# Side-chain changes in a minibinder against a winged helix-turn-helix protein

A surface rich in arginine and other polar residues is a difficult place to bind. Its side chains are flexible and well solvated, so a binder must compensate for the water it displaces while finding what nonpolar surface it can. The site examined here presents this problem. It belongs to a winged helix-turn-helix domain-containing protein from Chloroflexia, and the binder is an 83-residue minibinder.

Target sequence: MARARAFDDEHQPASIAAATQSQTRWTDDEDAVLIERHDAHAYVLARELRRTLYSVRHRRDRLRRRGLLP

Starting binder sequence: MSSSFRILVESLLLALRHAPAPEKDAQSYVNEVEADPDSGVTPEELERVRRMVDAFRADPSRRDEFIAELERLLAEDDAAAAQ

The two are predicted to dock like this:
Amino acid sequence: MARARAFDDEHQPASIAAATQSQTRWTDDEDAVLIERHDAHAYVLARELRRTLYSVRHRRDRLRRRGLLP
Amino acid sequence: MSSSFRILVESLLLALRHAPAPEKDAQSYVNEVEADPDSGVTPEELERVRRMVDAFRADPSRRDEFIAELERLLAEDDAAAAQ
């Protein structure tokens, strides 16, 4: 399996992100962050947005399928 | 498998390999899928993962078994996509 990057190892953001926003709708501002920072590590975005790693990865996939991410 | 379920499986693997308390991350991901009516994960897929996560939380020393099962799911999906 592709290994998580060292930054992901140092930052364990998923538990913290799940505590604050795991069930709220994605906003246009949050989507804009994902689009602008499409090359950022998912753990970084999860921590900054206070969402789970799964939620960030899933939302990026939806945006990508709609042609809004590379 | 669906792309939504594959993302769940990949996210679980990242937590198991790298998170300091992967059982908490795993439960959070299951809870998030259960709460999302548009998740794209089927009830059968969710139940399978829920059972795995319940077993892992009951005995976290089985981490490598859980990783191997999730890796097998990804390998099966990769093989299907190559046809």
């Amino acid at each position: 399996m592709a290994r998580a990057r060292a930054f992901d190892d140092e930052h364990q953001p998923a538990s913290i992100a799940a505590a604050t926003q795991s069930q709220t709708r994605w906003t246009d501002d949050e989507d804009a962050v994902l689009i602008e920072r499409h090359d950022a590590h998912a753990y970084v975005l999860a921590r900054e947005l206070r969402r789970t790693l799964y939620s960030v990865r899933h939302r990026r996939d939806r945006l990508r399928r709609r042609g809004l991410l590379p | 498998m669906s792309s939504s379920f594959r993302i769940l499986v990949e996210s679980l693997l990242l937590a198991l390999r790298h998170a300091p308390a992967p059982e908490k991350d795993a439960q959070s991901y299951v809870n998030e899928v259960e709460a999302d009516p548009d998740s794209g994960v089927t009830p059968e897929e969710l139940e399978r993962v829920r059972r795995m996560v319940d077993a892992f939380r009951a005995d976290p020393s089985r981490r490598d078994e859980f990783i191997a099962e999730l890796e097998r799911l990804l390998a099966e999906d990769d093989a299907a996509a190559a046809q």

All structures and effects described here are predicted, and none rests on measurement. Each mutant is made from the running best and compared with it. Mutations always refer to the binder. The starting design has no reliably modelled position on the target.

## Helix 2 and the loops

With E32Q in place in helix 2, the target is predicted to be engaged worse than by the starting design. The mutation replaces a carboxylate with a neutral amide of similar size. Neither design docks reliably, so no contact explains the difference, and the starting design is kept.

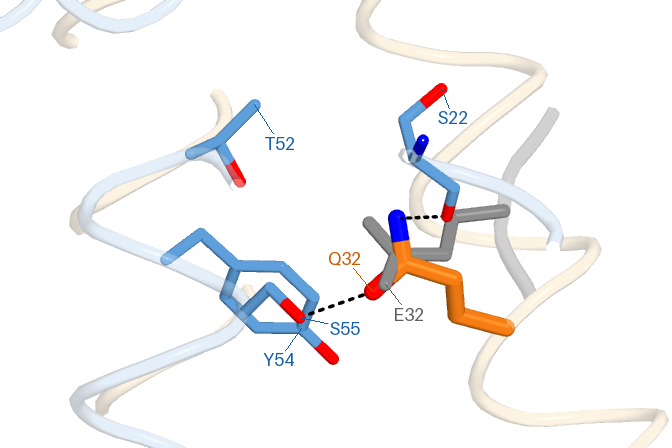
E32Q near target S22, T52, Y54 and S55, with the old side chain in gray, the new one in orange and target residues in blue. Here and below, any dashes link polar atoms that lie close in one sampled model; the description keeps to bonds found in a majority of the models.

The G40A mutant's predicted engagement with the target intensifies. The binder now takes a defined pose, although the new methyl group, in a loop, only grazes target R62. Alanine allows fewer backbone conformations than glycine, so it may help by steadying the loop. G40A becomes the running best.

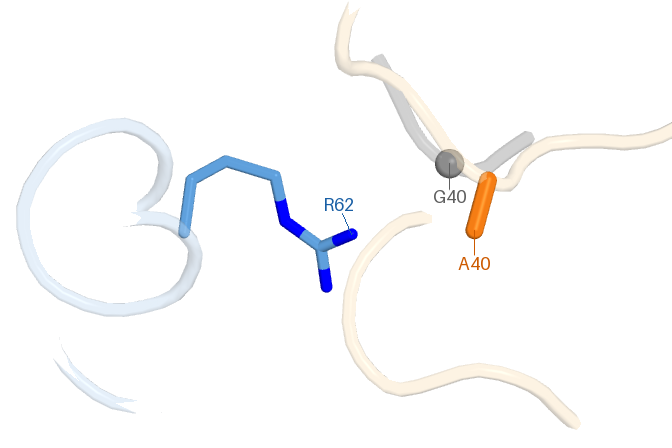
G40A and target R62, with the old binder laid onto the new pose.

The modelled interaction between the target and the E32D mutant is essentially unaffected. Like glutamate, the shorter aspartate hydrogen-bonds to target T52 and packs against target Y54, which suggests some tolerance of length when the carboxylate remains. Binder A35 gains contact with target Q23, while binder S11 loses its hydrogen bond to target Q12. E32 is retained.

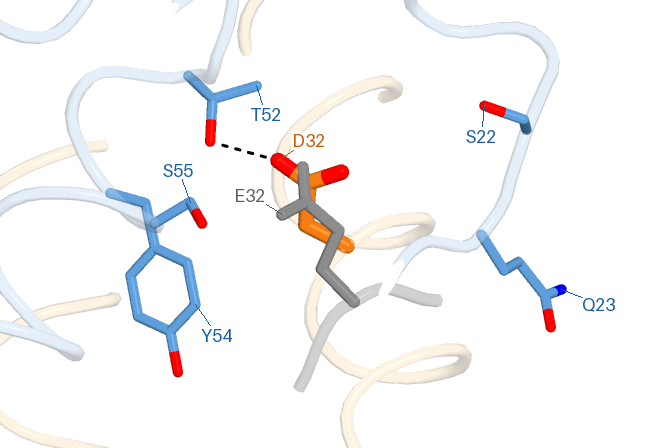
E32D with target S22, Q23, T52, Y54 and S55.

Once A19V is made, the binder is expected to grip the target far more loosely than the running best does. A19 lies in the loop after helix 1 and rests against target P13. With valine there is no reliable pose, possibly because its branched side chain crowds the proline or strains the loop. A19 stays.

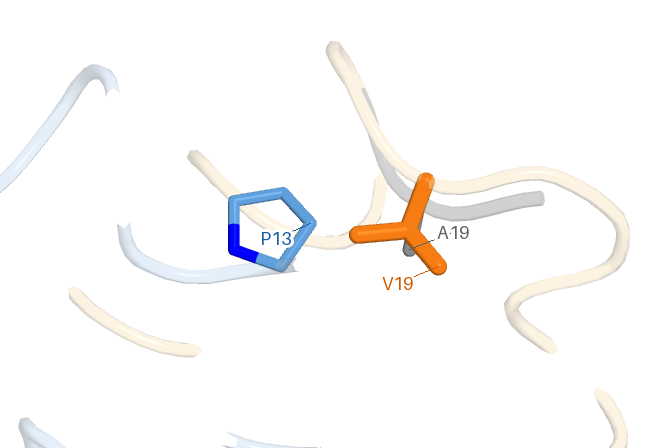
A19V and target P13, with the mutant laid onto the earlier design's pose.

## The face formed by helices 1 and 2

With L14S/D36Q in place, the target is predicted to be engaged worse than by the running best. L14 in helix 1 packs against target D9 and Q12, and the loop residue D36 hydrogen-bonds to target H58. The mutant gives up both nonpolar bulk and a negative charge, and its placement becomes uncertain. Either change could be responsible, and neither is kept.

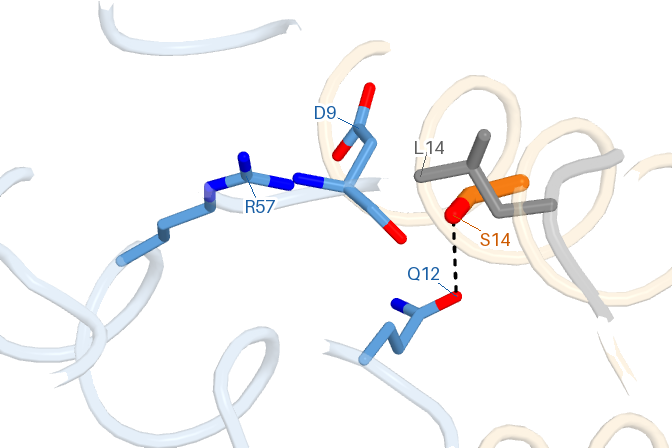
L14S with target D9, Q12 and R57.

The Y29D mutant's predicted engagement with the target fades. Y29 in helix 2 hydrogen-bonds to target Q12 and packs against target I16 and Y54. Aspartate keeps contact with Y54 and hydrogen-bonds to target T52, but no longer reaches Q12 or I16. The pose shifts, and despite new contacts elsewhere, binder S3, S4 and S11 lose contacts with target R62, H58 and Q12, respectively. A short, charged side chain appears poorly suited to covering I16, and the mutation is dropped.

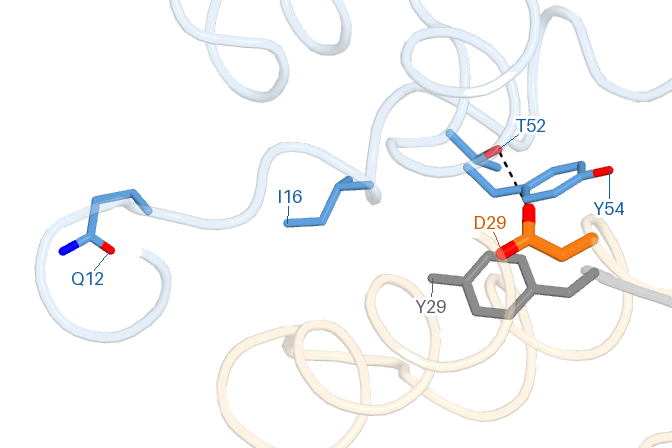
Y29D with target Q12, I16, T52 and Y54.

The modelled interaction between the target and the L8M/E32H mutant suffers greatly. In the running best, L8 in helix 1 just brushes target Y54, while E32 packs against that ring and hydrogen-bonds to target T52. The mutant has no dependable pose and is discarded. Loss of the carboxylate would fit the E32Q result, but the methionine may also contribute.

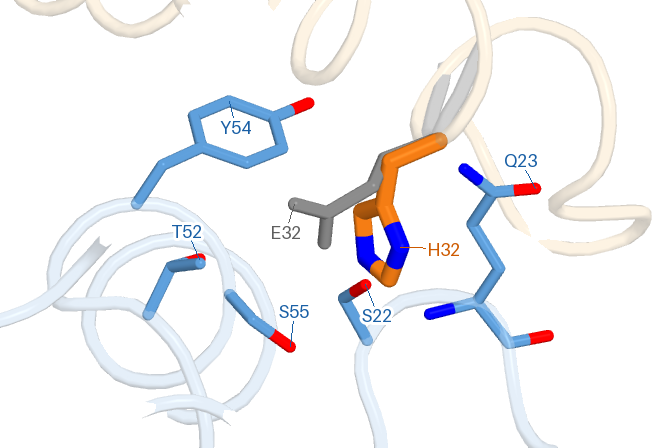
E32H near target S22, Q23, T52, Y54 and S55, with the mutant laid onto the earlier design's pose.

Once S11K/D25R is made, the binder is expected to grip the target much more loosely than the running best does. S11 in helix 1 hydrogen-bonds to target Q12 and lies against target Y54, while D25 in helix 2 packs on target I16. Both become long and positively charged beside an arginine-rich surface, and the pose is no longer defined. Crowding and repulsion are both plausible causes. The pair is not kept.

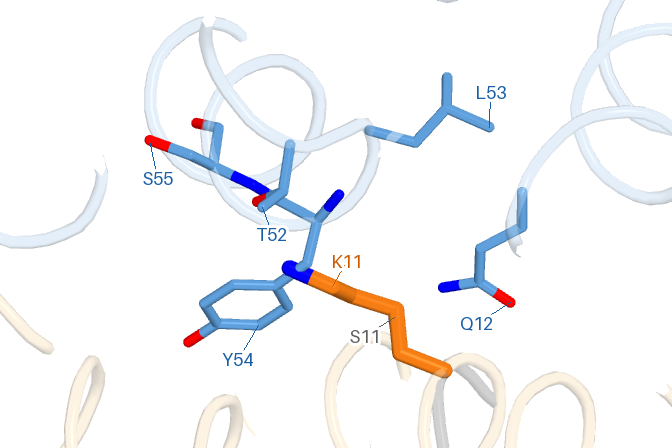
S11K near target Q12, T52, L53, Y54 and S55, with the mutant laid onto the earlier design's pose.

With S11A/V33A in place, the target is predicted to be engaged better than by the running best. A11 still packs against target Y54 but lacks the serine's hydrogen bond to target Q12. In helix 2, A33 only skims Y54, where valine packed against it. Binder L8 now packs on Y54, and binder H18 and P20 reach target D9 and P13. Smaller, helix-favoring side chains may let the binder settle around the tyrosine, although neither mutation can be credited alone. Both are carried forward with G40A.

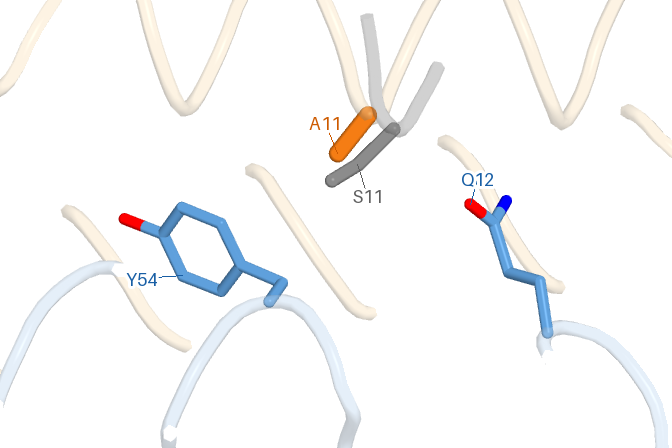
S11A with target Q12 and Y54.

## The surface around target H58

The I7D/Y29S mutant's predicted engagement with the target fades sharply. I7 in helix 1 packs among target Y54, R57, H58 and D61, while Y29 hydrogen-bonds to target Q12 and lies against target I16, T52 and Y54. Small polar replacements remove nonpolar surface at both positions, and aspartate may also repel D61. The mutant does not dock reliably and is set aside.

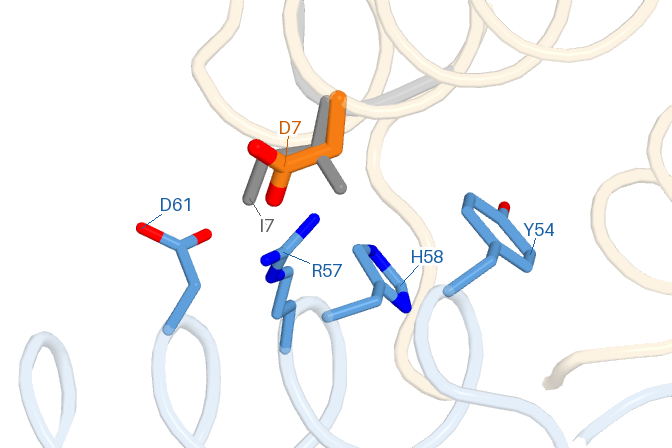
I7D near target Y54, R57, H58 and D61, with the mutant laid onto the earlier design's pose.

The modelled interaction between the target and the I7Y/L14I mutant suffers severely. Tyrosine brings a large ring to the space I7 fills beside target Y54 and H58. Isoleucine moves the side-chain branch closer to the backbone at position 14, where leucine packs on target Q12. Either change of shape could explain the absence of a settled pose, and neither is adopted.

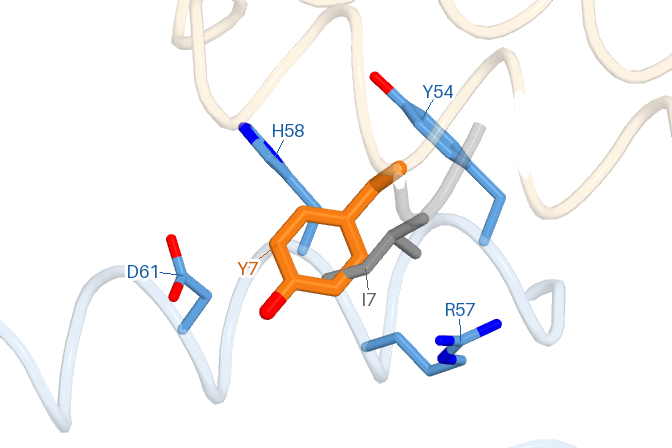
I7Y with target Y54, R57, H58 and D61.

Once S4T is made, the binder is expected to grip the target far more loosely than the running best does. S4 in helix 1 hydrogen-bonds to target H58 and R62 and packs on H58, whereas threonine keeps only the packing. The pose shifts, and binder S3 also loses its hydrogen bond to R62. A new salt bridge from binder E10 to target R57 does not compensate. The extra methyl group may keep the hydroxyl from aligning with its partners. S4 stays.

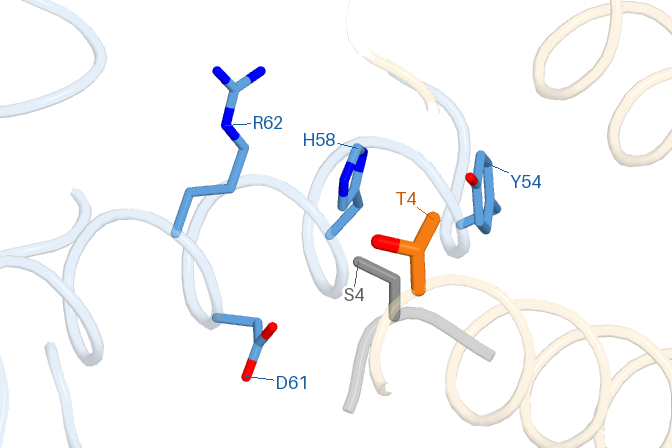
S4T with target Y54, H58, D61 and R62.

With S39G in place, the target is predicted to be engaged far worse than by the running best. S39, in a loop, makes only glancing contact with target H58, and glycine makes no lasting contact. That loss seems too small to explain the outcome, but the pose also shifts, and binder S3 and S4 both lose their hydrogen bonds to target R62. Added loop flexibility is a possible cause, consistent with G40A next door. S39 is retained.

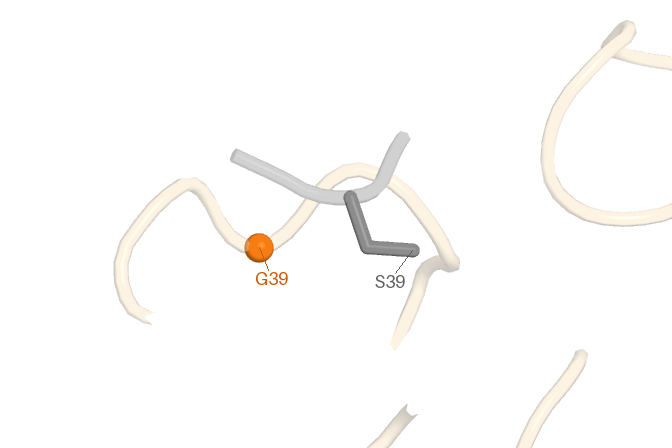
S39G with the old binder laid onto the new pose and no target residue close enough to be drawn.

The I7W/Y29L mutant's predicted engagement with the target falls steeply. Tryptophan is much bulkier than the isoleucine seated among target Y54, R57, H58 and D61. Leucine at position 29 cannot make the tyrosine's hydrogen bond to target Q12. No trustworthy pose emerges, and this mutant alone cannot separate the two effects. The running best is unchanged.

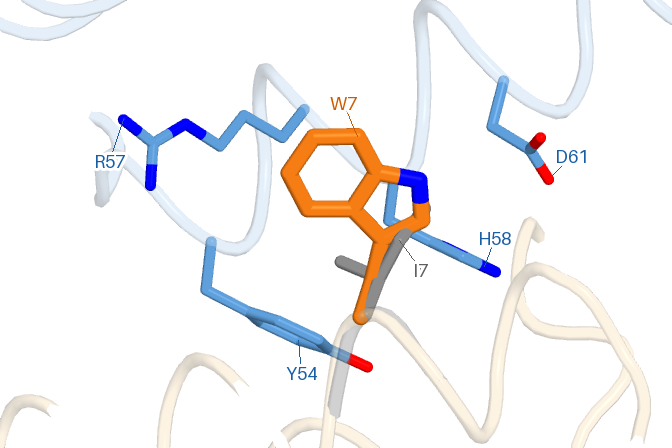
I7W near target Y54, R57, H58 and D61, with the mutant laid onto the earlier design's pose.

The modelled interaction between the target and the I7M mutant suffers heavily. Methionine is nonpolar and close to isoleucine in size, yet the defined pose is lost. Because this mutation is made alone, it suggests that the patch formed by target Y54, R57, H58 and D61 needs a compact, branched shape as well as hydrophobicity. I7 stays.

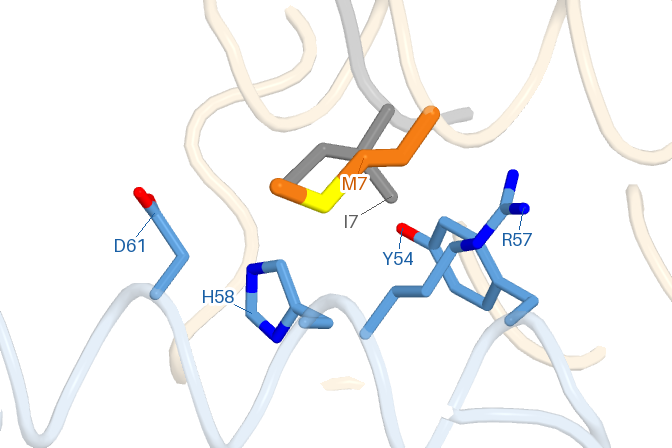
I7M with target Y54, R57, H58 and D61.

## The surroundings of target Y54

Once E32Q is made, this time on the G40A/S11A/V33A background, the binder is expected to grip the target much more loosely than the running best does. Here E32 hydrogen-bonds to target T52 and S55 and packs against target Y54. With glutamine, the binder's placement becomes unreliable. A carboxylate is a stronger acceptor for these hydroxyls than an amide, which would also explain why aspartate is tolerated. E32 is kept.

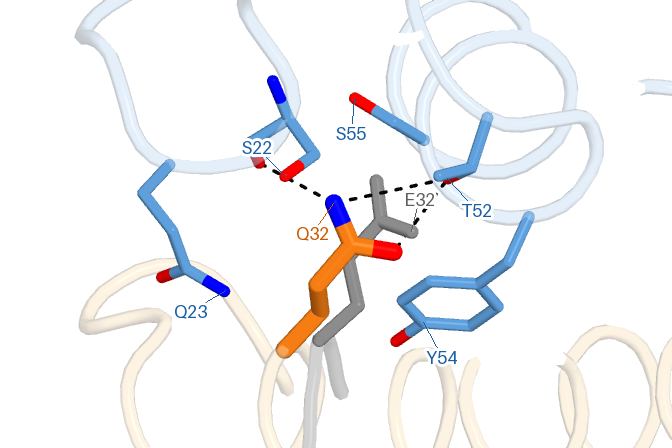
E32Q with target S22, Q23, T52, Y54 and S55.

With I7E/R57V in place, the target is predicted to be engaged far worse than by the running best. The binder's own R57, in helix 3, has no persistent target contact. I7E puts a charge into the packing site beside target Y54 and D61, and no reliable pose remains. Position 7 is the likelier cause, although valine could disturb the binder's fold. Neither mutation is kept.

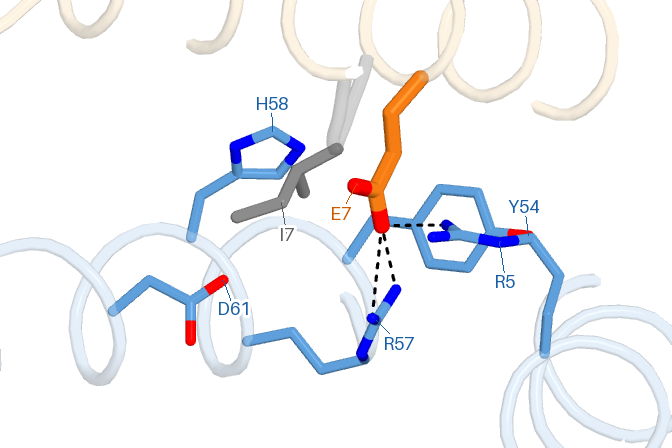
I7E with target R5, Y54, R57, H58 and D61.

The Y29L mutant's predicted engagement with the target intensifies greatly. Leucine gives up the tyrosine's hydrogen bond to target Q12 and its contact with target T52, but keeps the packing against target I16 and Y54. Binder E32 now packs on T52, binder H18 moves from target D9 to target E10, and binder A19 replaces P20 against target P13. Leucine may cover I16, as aspartate does not, while fitting more easily than tyrosine. The result also points to tryptophan as the liability in I7W/Y29L. Y29L is carried forward.

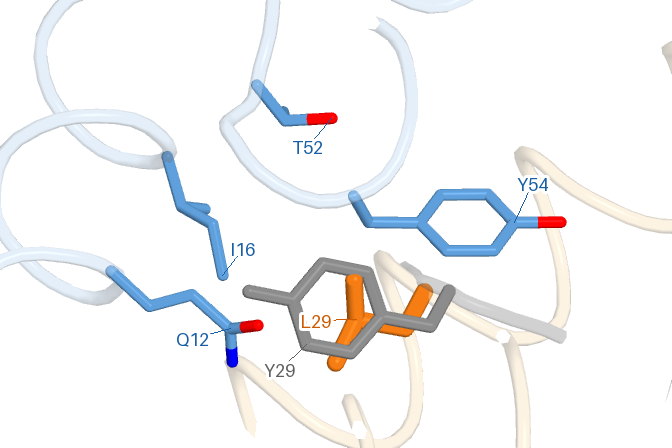
Y29L with target Q12, I16, T52 and Y54.

## The complete interface

The overall best design is S11A/Y29L/V33A/G40A. Its predicted binding is far better than that of the starting design, and its interface is modelled with confidence.

Final binder sequence: MSSSFRILVEALLLALRHAPAPEKDAQSLVNEAEADPDSAVTPEELERVRRMVDAFRADPSRRDEFIAELERLLAEDDAAAAQ

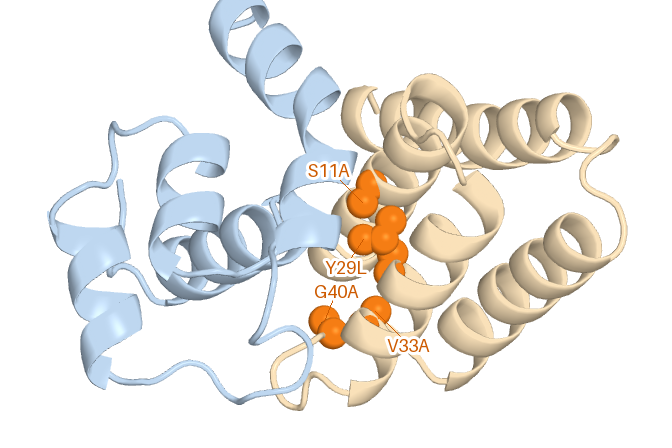
The whole final complex, with the target in pale blue, the binder in pale orange and the side chains that differ from the start as orange spheres.

The predictions favor compact nonpolar side chains around target Y54, supplied by binder I7, L8, A11 and L29. Position 7 prefers isoleucine to every replacement tried, although only methionine is tested alone. At position 29, leucine bridges target I16 and Y54 and is favored over both tyrosine and aspartate. Alanines at 11 and 33 are favored as a pair, and position 19 prefers alanine to valine against target P13.

Polar contacts surround this packing. The predictions favor serine at binder position 4 for target H58 and R62, and a carboxylate at position 32 beside target T52. In the final model, binder S3 hydrogen-bonds to target D61, R62 and R65, binder D36 to target H58, and the backbone of binder A11 to target Q12. Binder E10 forms a salt bridge with target R5, as binder D38 does with target R59 and R66, though none of these contacts is tested in isolation.

The predictions argue against glycine at binder positions 39 and 40, added branching at 4 or 19, and neutralizing the charge at 32. Paired mutations also caution against rings or charges at 7 and long cationic side chains at 11 and 25.